Designing a minibinder against the ribosomal silencing factor RsfS

This site on RsfS, from Chloroflexota, poses a problem of mixed chemistry. Tryptophans, tyrosines and leucines lie alongside acidic side chains and a threonine-bearing loop, so a binder has to cover nonpolar surface while compensating any polar groups that it takes out of water. Our 72-residue minibinder meets the site with two helices.

The target sequence is: MFIFVQNKEIILDTGKIARLIVDIAADKKAVDIVLLDIGKVTTLADYFVICEGNSDRQIKSIDEGIRKGLKEKDVKMLYHEGIAKSGWVLIDYGDIIVHIFSPEKREYYQLEALWRDATTLLKML

The starting binder is: MSEEEREEYEDQLEELKHDLSYLLRLFADMFNKVEEAESEEEAEEIVEKQKPKIGKFMNIFLEKVEELIESQ

Structure prediction before any mutation:
């Protein structure tokens, strides 16, 4: 049965979507993947996924892989910001924000330090 | 302007837009929390906690704006 029982089966669980994003990033060989539960720390999202690509091409591959995989699950993208060449791509799915960095820009912005009060749910090197 | 100079300018502008966009998300977060605060004291604590995050991205943005202007 494809129909969600009550209001929960039609809408994918946000935590499961966040973990799907992590799996796609790992499949695209992203490095140092971090899943943060940030809902207690900010009003902007429930989860951040932060990861790193070692080249413009790899960042683009991670970005495209995530967007394609979530589109196949009918998860709507709200915003897409930045380009691989710049070393920082942001993909906004509403309750989940994905950050894909080059090594240099990850160190420059240190976004994880801004959100150090968040709970780290997963860290994959 | 050469093609290389135009491409460099466009890359710098794209980075500025992205930094500004994220700065605005940090402001929105602060205002949302202040709006939910139950006292003036709680609102003040929220602002003080958020200032370092906002300040960091504000400085990044302004420095890059000045670099872009000076490169002209």

All structures and effects on binding described here are computed, and none has been tested by experiment. Each step edits the running best, initially the starting binder, and is compared with it.

1. K33M, in the binder's first helix, gives higher predicted affinity. The lysine hydrogen-bonds to the backbone of target V41 and rests against T42, whereas methionine only grazes the target's V41, T42 and T43. Binder N32 also loses its hydrogen bond to target T43, so the contacts do not explain the gain. The edit is carried forward.

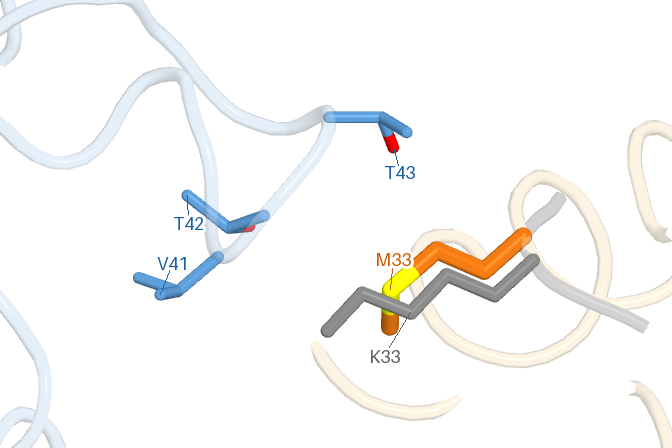
K33M beside target V41, T42 and T43, with the old side chain in gray, the new one in orange and the target's residues in blue. Throughout, dashed lines are the polar contacts of just the one model drawn; only those that persist from model to model count as bonds in the text.

2. With K53H, in the second helix, predicted affinity is lower. The lysine lies against target L114 and W115. Histidine keeps the contact with L114 and hydrogen-bonds to its backbone, but no longer reaches the tryptophan. The long, flexible lysine probably covers this nonpolar patch better than a short polar ring can, and the binder keeps K53.

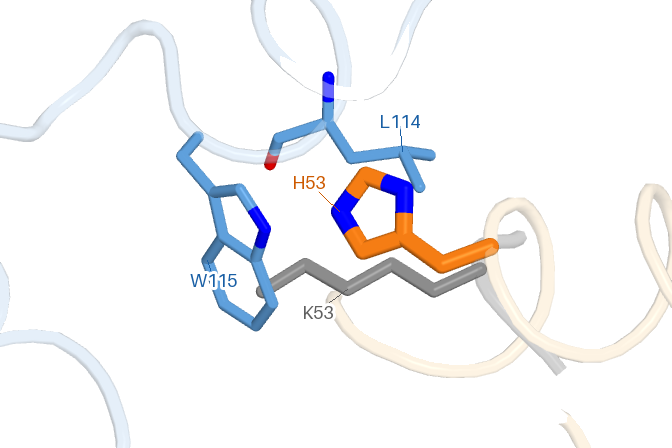
K53H beside target L114 and W115.

3. F57L, also in the second helix, makes predicted affinity much lower. The phenylalanine sits among target W88, Y109, L111 and L114, and of these leucine retains only L114. An added contact between binder D29 and target T43 does not compensate. Both side chains are hydrophobic, which suggests that the ring's reach and flat shape are what suit this cluster. The running best is unchanged.

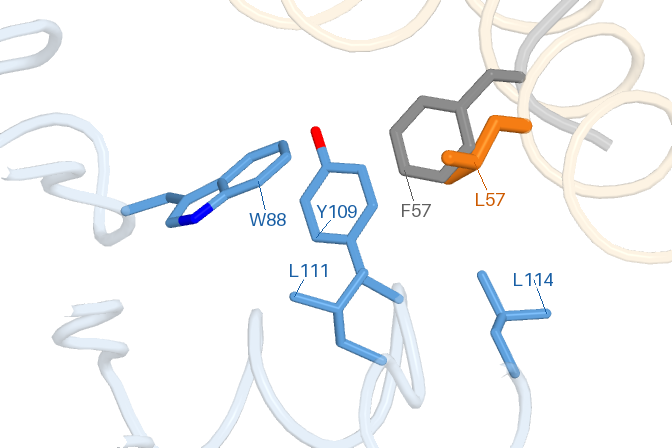
F57L among target W88, Y109, L111 and L114.

4. For R25L, in the first helix, predicted affinity comes out lower. Arginine forms a salt bridge with target D92, while leucine merely brushes target L44. The hydrogen bond from binder S21 to target E81 disappears as well. The edit seems to give up polar pairing with the target's acidic residues for very little packing, and it is dropped.

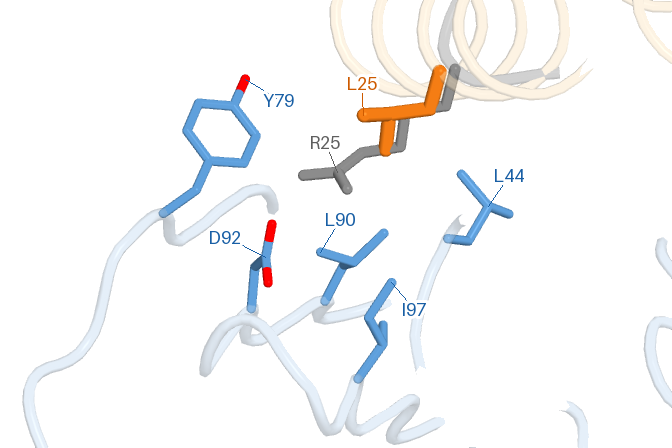
R25L near target L44, Y79, L90, D92 and I97.

5. D11V+D29S changes two distant positions on the first helix, and predicted affinity is higher. Valine gives up the aspartate's salt bridge with target K85 but lies against both K85 and S86. Serine preserves the hydrogen bonds to target T42 and T43, including the T43 backbone, and still touches L44, so this loop can evidently be satisfied without a charge. Elsewhere, binder E15 meets target S86, binder M33 settles against target T42, and binder Q50 hydrogen-bonds to the backbone of target V41. Neither edit can be credited alone, and both join the running best.

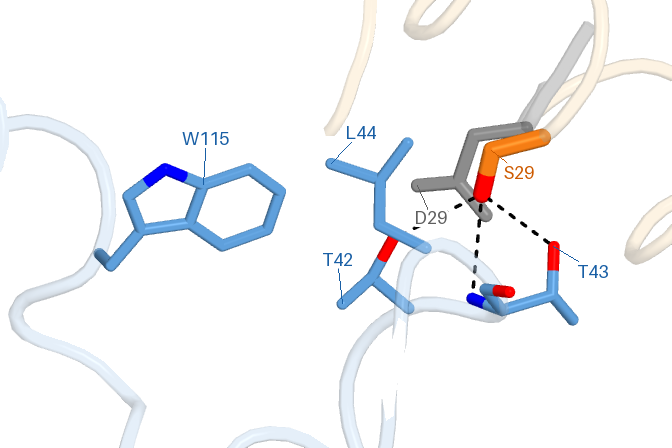
D29S with target T42, T43, L44 and W115.

6. H18L, midway along the first helix, yields higher predicted affinity. Histidine touches target E81 and W88 and hydrogen-bonds to the W88 backbone. Leucine cannot make that bond, but it covers target G82 and L90 as well as E81 and W88. Binder Y22 gains a hydrogen bond to target W115, while binder E15 loses contact with target S86. A snug nonpolar fit appears to be worth more here than the histidine's hydrogen bond. The leucine is kept.

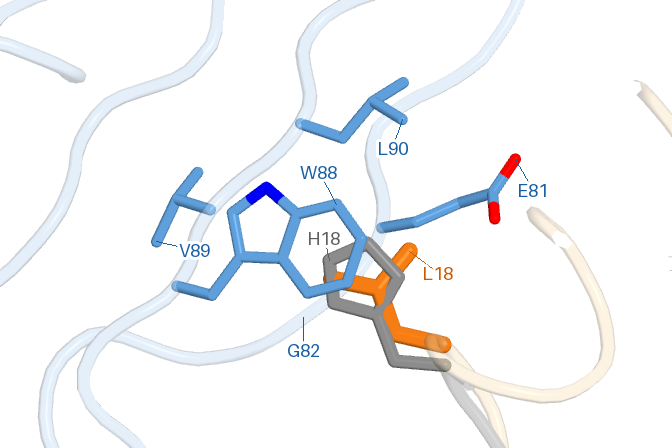
H18L against target E81, G82, W88, V89 and L90.

7. After Y22R, one turn further along, predicted affinity is much lower. The tyrosine nestles among target W88, L90, H99 and L111 and hydrogen-bonds to W115. The arginine variant cannot be placed reliably on the target, so there are no new contacts to interpret. A likely cost is the exchange of an aromatic ring for a charge in a largely nonpolar pocket. Binder Y22 stays.

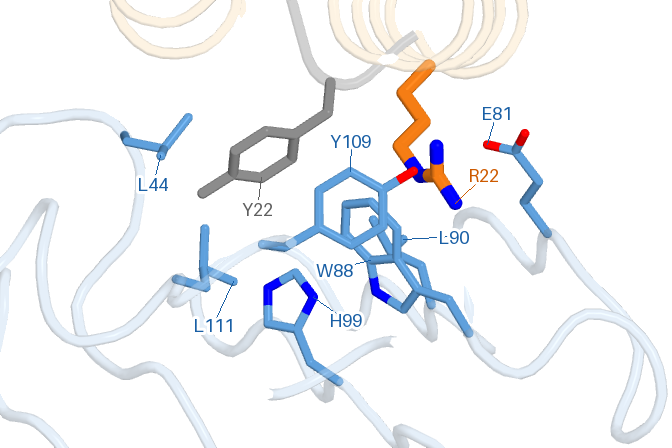
Y22R with target residues including W88, L90, H99 and L111.

8. S21K+R25Y, on successive turns of the first helix, leaves predicted affinity much lower. Lysine replaces the serine's hydrogen bond to target E81 with a salt bridge and touches target Y79. Tyrosine meets target L44 and I97 and hydrogen-bonds to D92, but the arginine's salt bridges to E81 and D92 are gone. Binder E7 gains a salt bridge to target K85, and binder L18 slips off target G82. Losing the arginine may be costly, as step 4 suggests, though its share cannot be separated from the lysine's. Neither edit is kept.

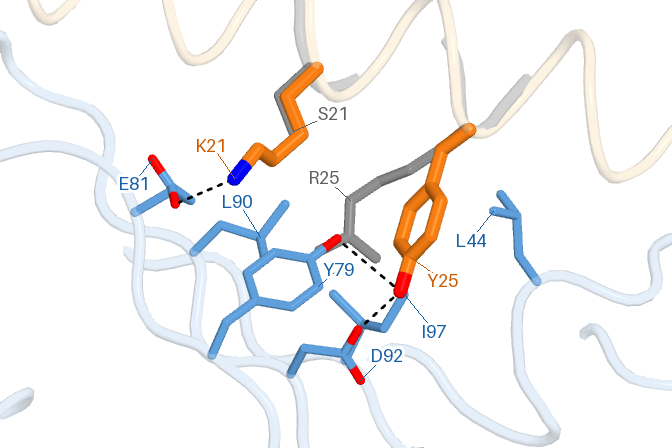
S21K+R25Y near target L44, Y79, E81, D92 and I97.

9. With E7K, near the start of the first helix, predicted affinity is about the same. Glutamate only skims target K85, and lysine finds no consistent partner. The position probably lies too far toward the rim for a charge reversal to matter, and the running best retains E7.

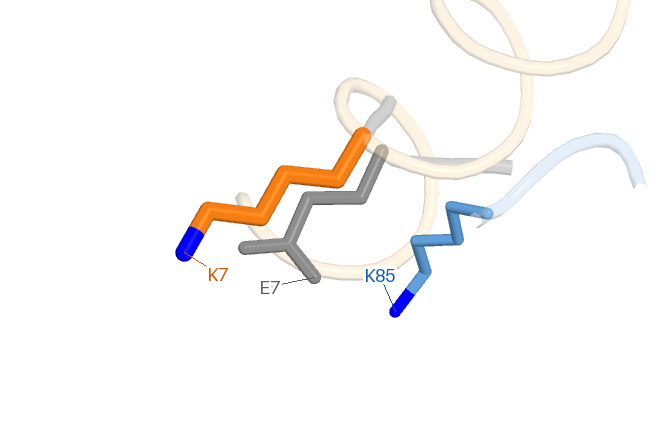
E7K near target K85.

10. L18W results in much lower predicted affinity. Tryptophan still touches target E81, W88 and L90, but misses G82. Its neighbors suffer too: binder Y22 loses both its contact with target W88 and its hydrogen bond to W115, and binder E14 leaves target I83. The indole is presumably too bulky for the space that leucine fills and disturbs the packing around it. Leucine remains.

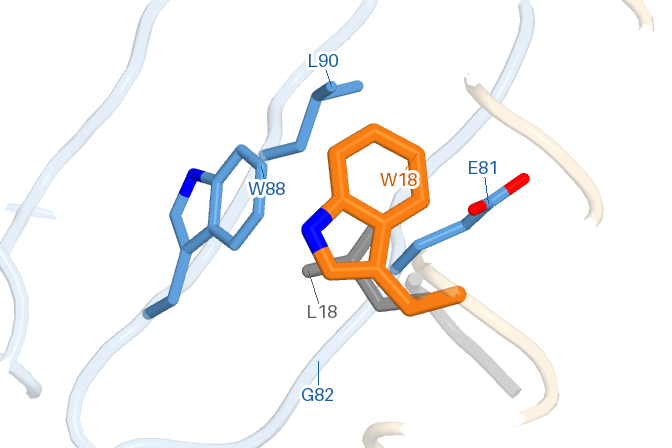
L18W against target E81, G82, W88 and L90.

11. For E14F+L18W, predicted affinity is much lower. Where glutamate touches target I83, phenylalanine lies on target E81, G82 and W88, surface previously covered by binder L18. The tryptophan sits against target W88, L90 and H99. Salt bridges appear from binder E7 and K17 to target K85 and E81, respectively, but binder V11 leaves target K85, binder S21 loses its bond to target E81, and binder Y22 again parts from target W88. The added ring does not rescue the tryptophan, and crowding remains a plausible cause. Both edits are dropped.

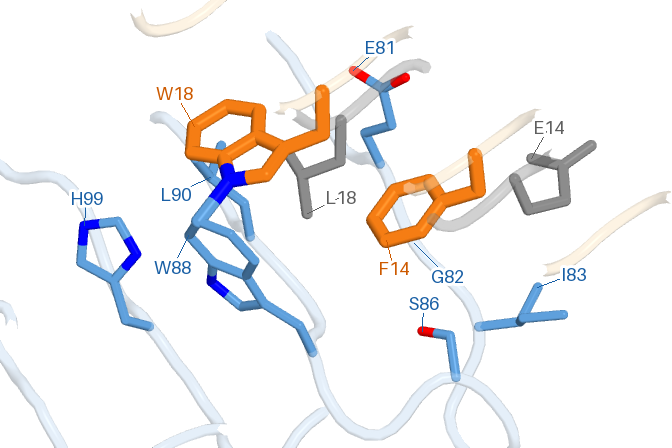
E14F+L18W with target E81, G82, I83, W88, L90 and H99.

12. Y22I+F57I, with an edit on each helix, gives lower predicted affinity. Binder I22 holds on to target W88 and L90 but loses H99, L111 and the hydrogen bond to W115. Binder I57 keeps only target Y109 from the phenylalanine's cluster. Contacts from binder L18 to target G82 and from binder K64 to target Y108 also go. The branched side chains seem too short to stand in for the rings, although the blame cannot be divided between them. The running best stands.

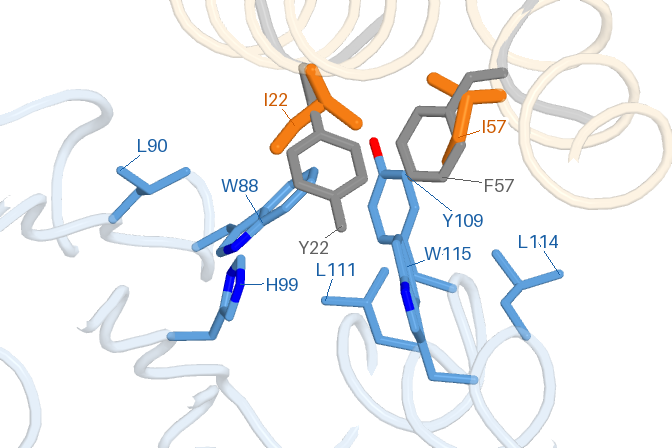
Y22I+F57I among target W88, L90, H99, Y109, L111, L114 and W115.

13. When L26K+K49G is made, again across both helices, predicted affinity is much lower. In the running best, binder L26 rests on target W115, and binder K49 is only just in reach of target D117. The variant has no dependable modeled placement. A charge against the tryptophan could be unfavorable, and glycine could destabilize the second helix, but this step isolates neither effect. The pair is set aside.

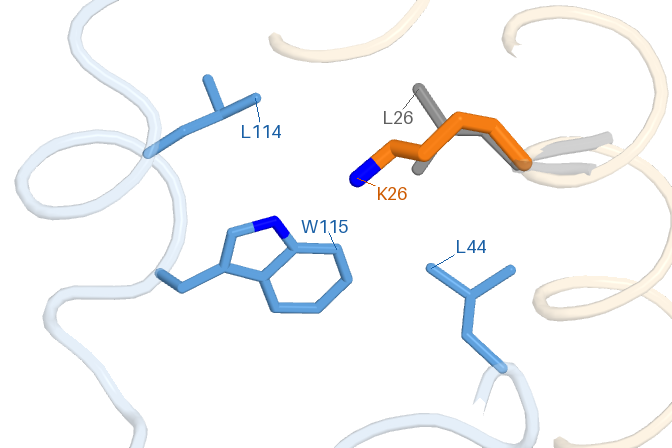
L26K, overlaid on the earlier design's pose, with target L44, L114 and W115.

14. F57V leads to lower predicted affinity. In place of the ring's broad contact with target W88, Y109, L111 and L114, valine scarcely reaches L114. Binder L18 also loses target G82, and binder Y22 loses target L90 and H99, while binder M33 picks up target V41. Every aliphatic replacement tried here fails to span the cluster, though the contacts do not explain why valine costs less than leucine. Phenylalanine stays.

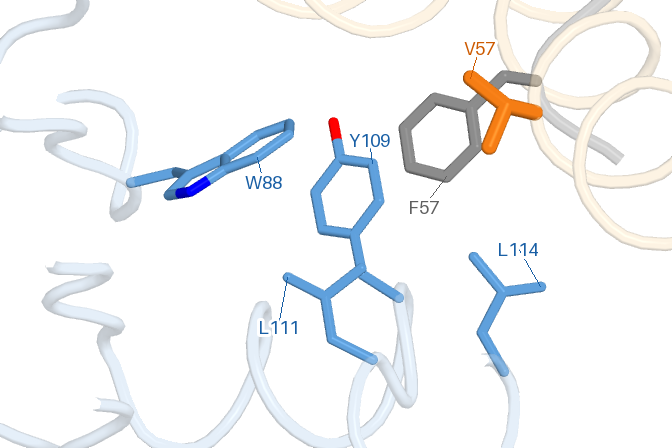
F57V among target W88, Y109, L111 and L114.

15. V11I leaves predicted affinity essentially unchanged. Isoleucine lies against target K85 and S86 just as valine does, and binder L18 loses its contact with target G82. The extra carbon apparently finds nothing useful to cover, so the running best keeps valine.

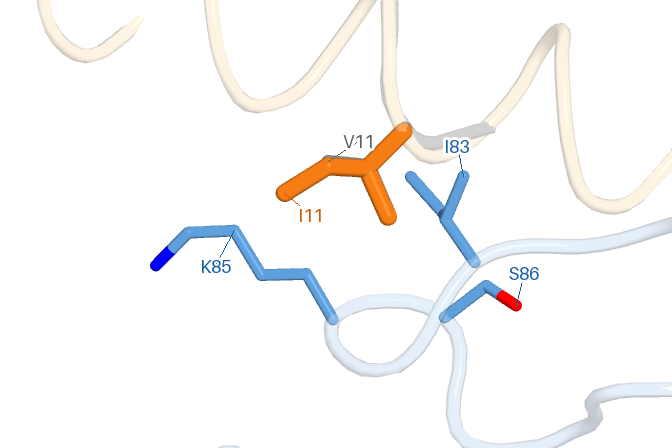
V11I beside target I83, K85 and S86.

16. With Y22F, predicted affinity holds about level. Removing the hydroxyl removes the hydrogen bond to target W115, but the ring keeps target W88, L90, H99 and L111 and now also contacts F48 and W115. Binder S29 gains a backbone hydrogen bond to target T43. Together with the arginine and isoleucine variants, this suggests that the ring matters more than the hydroxyl. Tyrosine is retained.

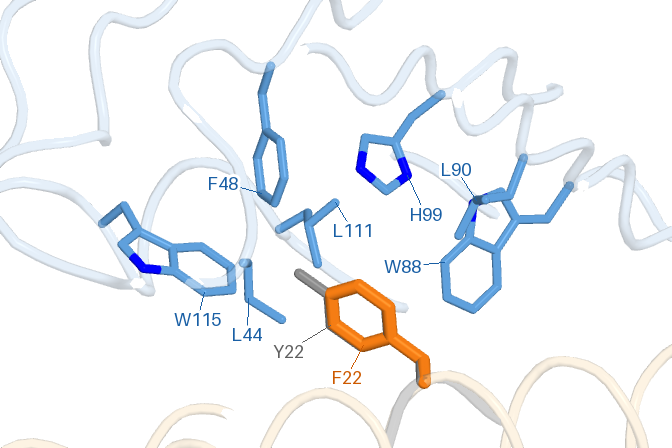
Y22F among target F48, W88, L90, H99, L111 and W115.

The overall best is the design from step 6, which carries D11V+H18L+D29S+K33M. Its predicted affinity is much higher than that of the starting binder, and its interface is modeled with confidence.

Its sequence is: MSEEEREEYEVQLEELKLDLSYLLRLFASMFNMVEEAESEEEAEEIVEKQKPKIGKFMNIFLEKVEELIESQ

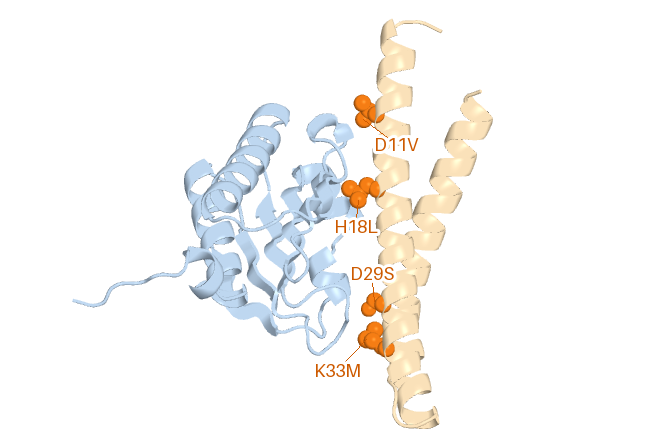
The whole final complex, with the target in pale blue, the binder in pale orange and the side chains that differ from the start as orange spheres.

Against this target, the predictions favor a closely fitted nonpolar center. They call for an aromatic ring at binder position 22, either tyrosine or phenylalanine, against target W88, L90, H99 and L111, and for phenylalanine at binder position 57 to span target W88, Y109, L111 and L114. At binder position 18, leucine is preferred to both histidine and tryptophan. Binder L26 covers target W115, although its contribution is never tested alone.

Around that center, the predictions favor arginine at binder position 25, facing target E81 and D92, and lysine over histidine at binder position 53. Methionine is preferred to lysine at binder position 33. A small nonpolar residue at binder position 11 and a neutral, hydrogen-bonding serine at 29 are favored as a pair, while the binder's position 7 tolerates either charge. The changes that the models argue against are swapping the central rings for aliphatic side chains, putting charge into the nonpolar center, overfilling binder position 18, and taking the arginine away from the target's acidic patch.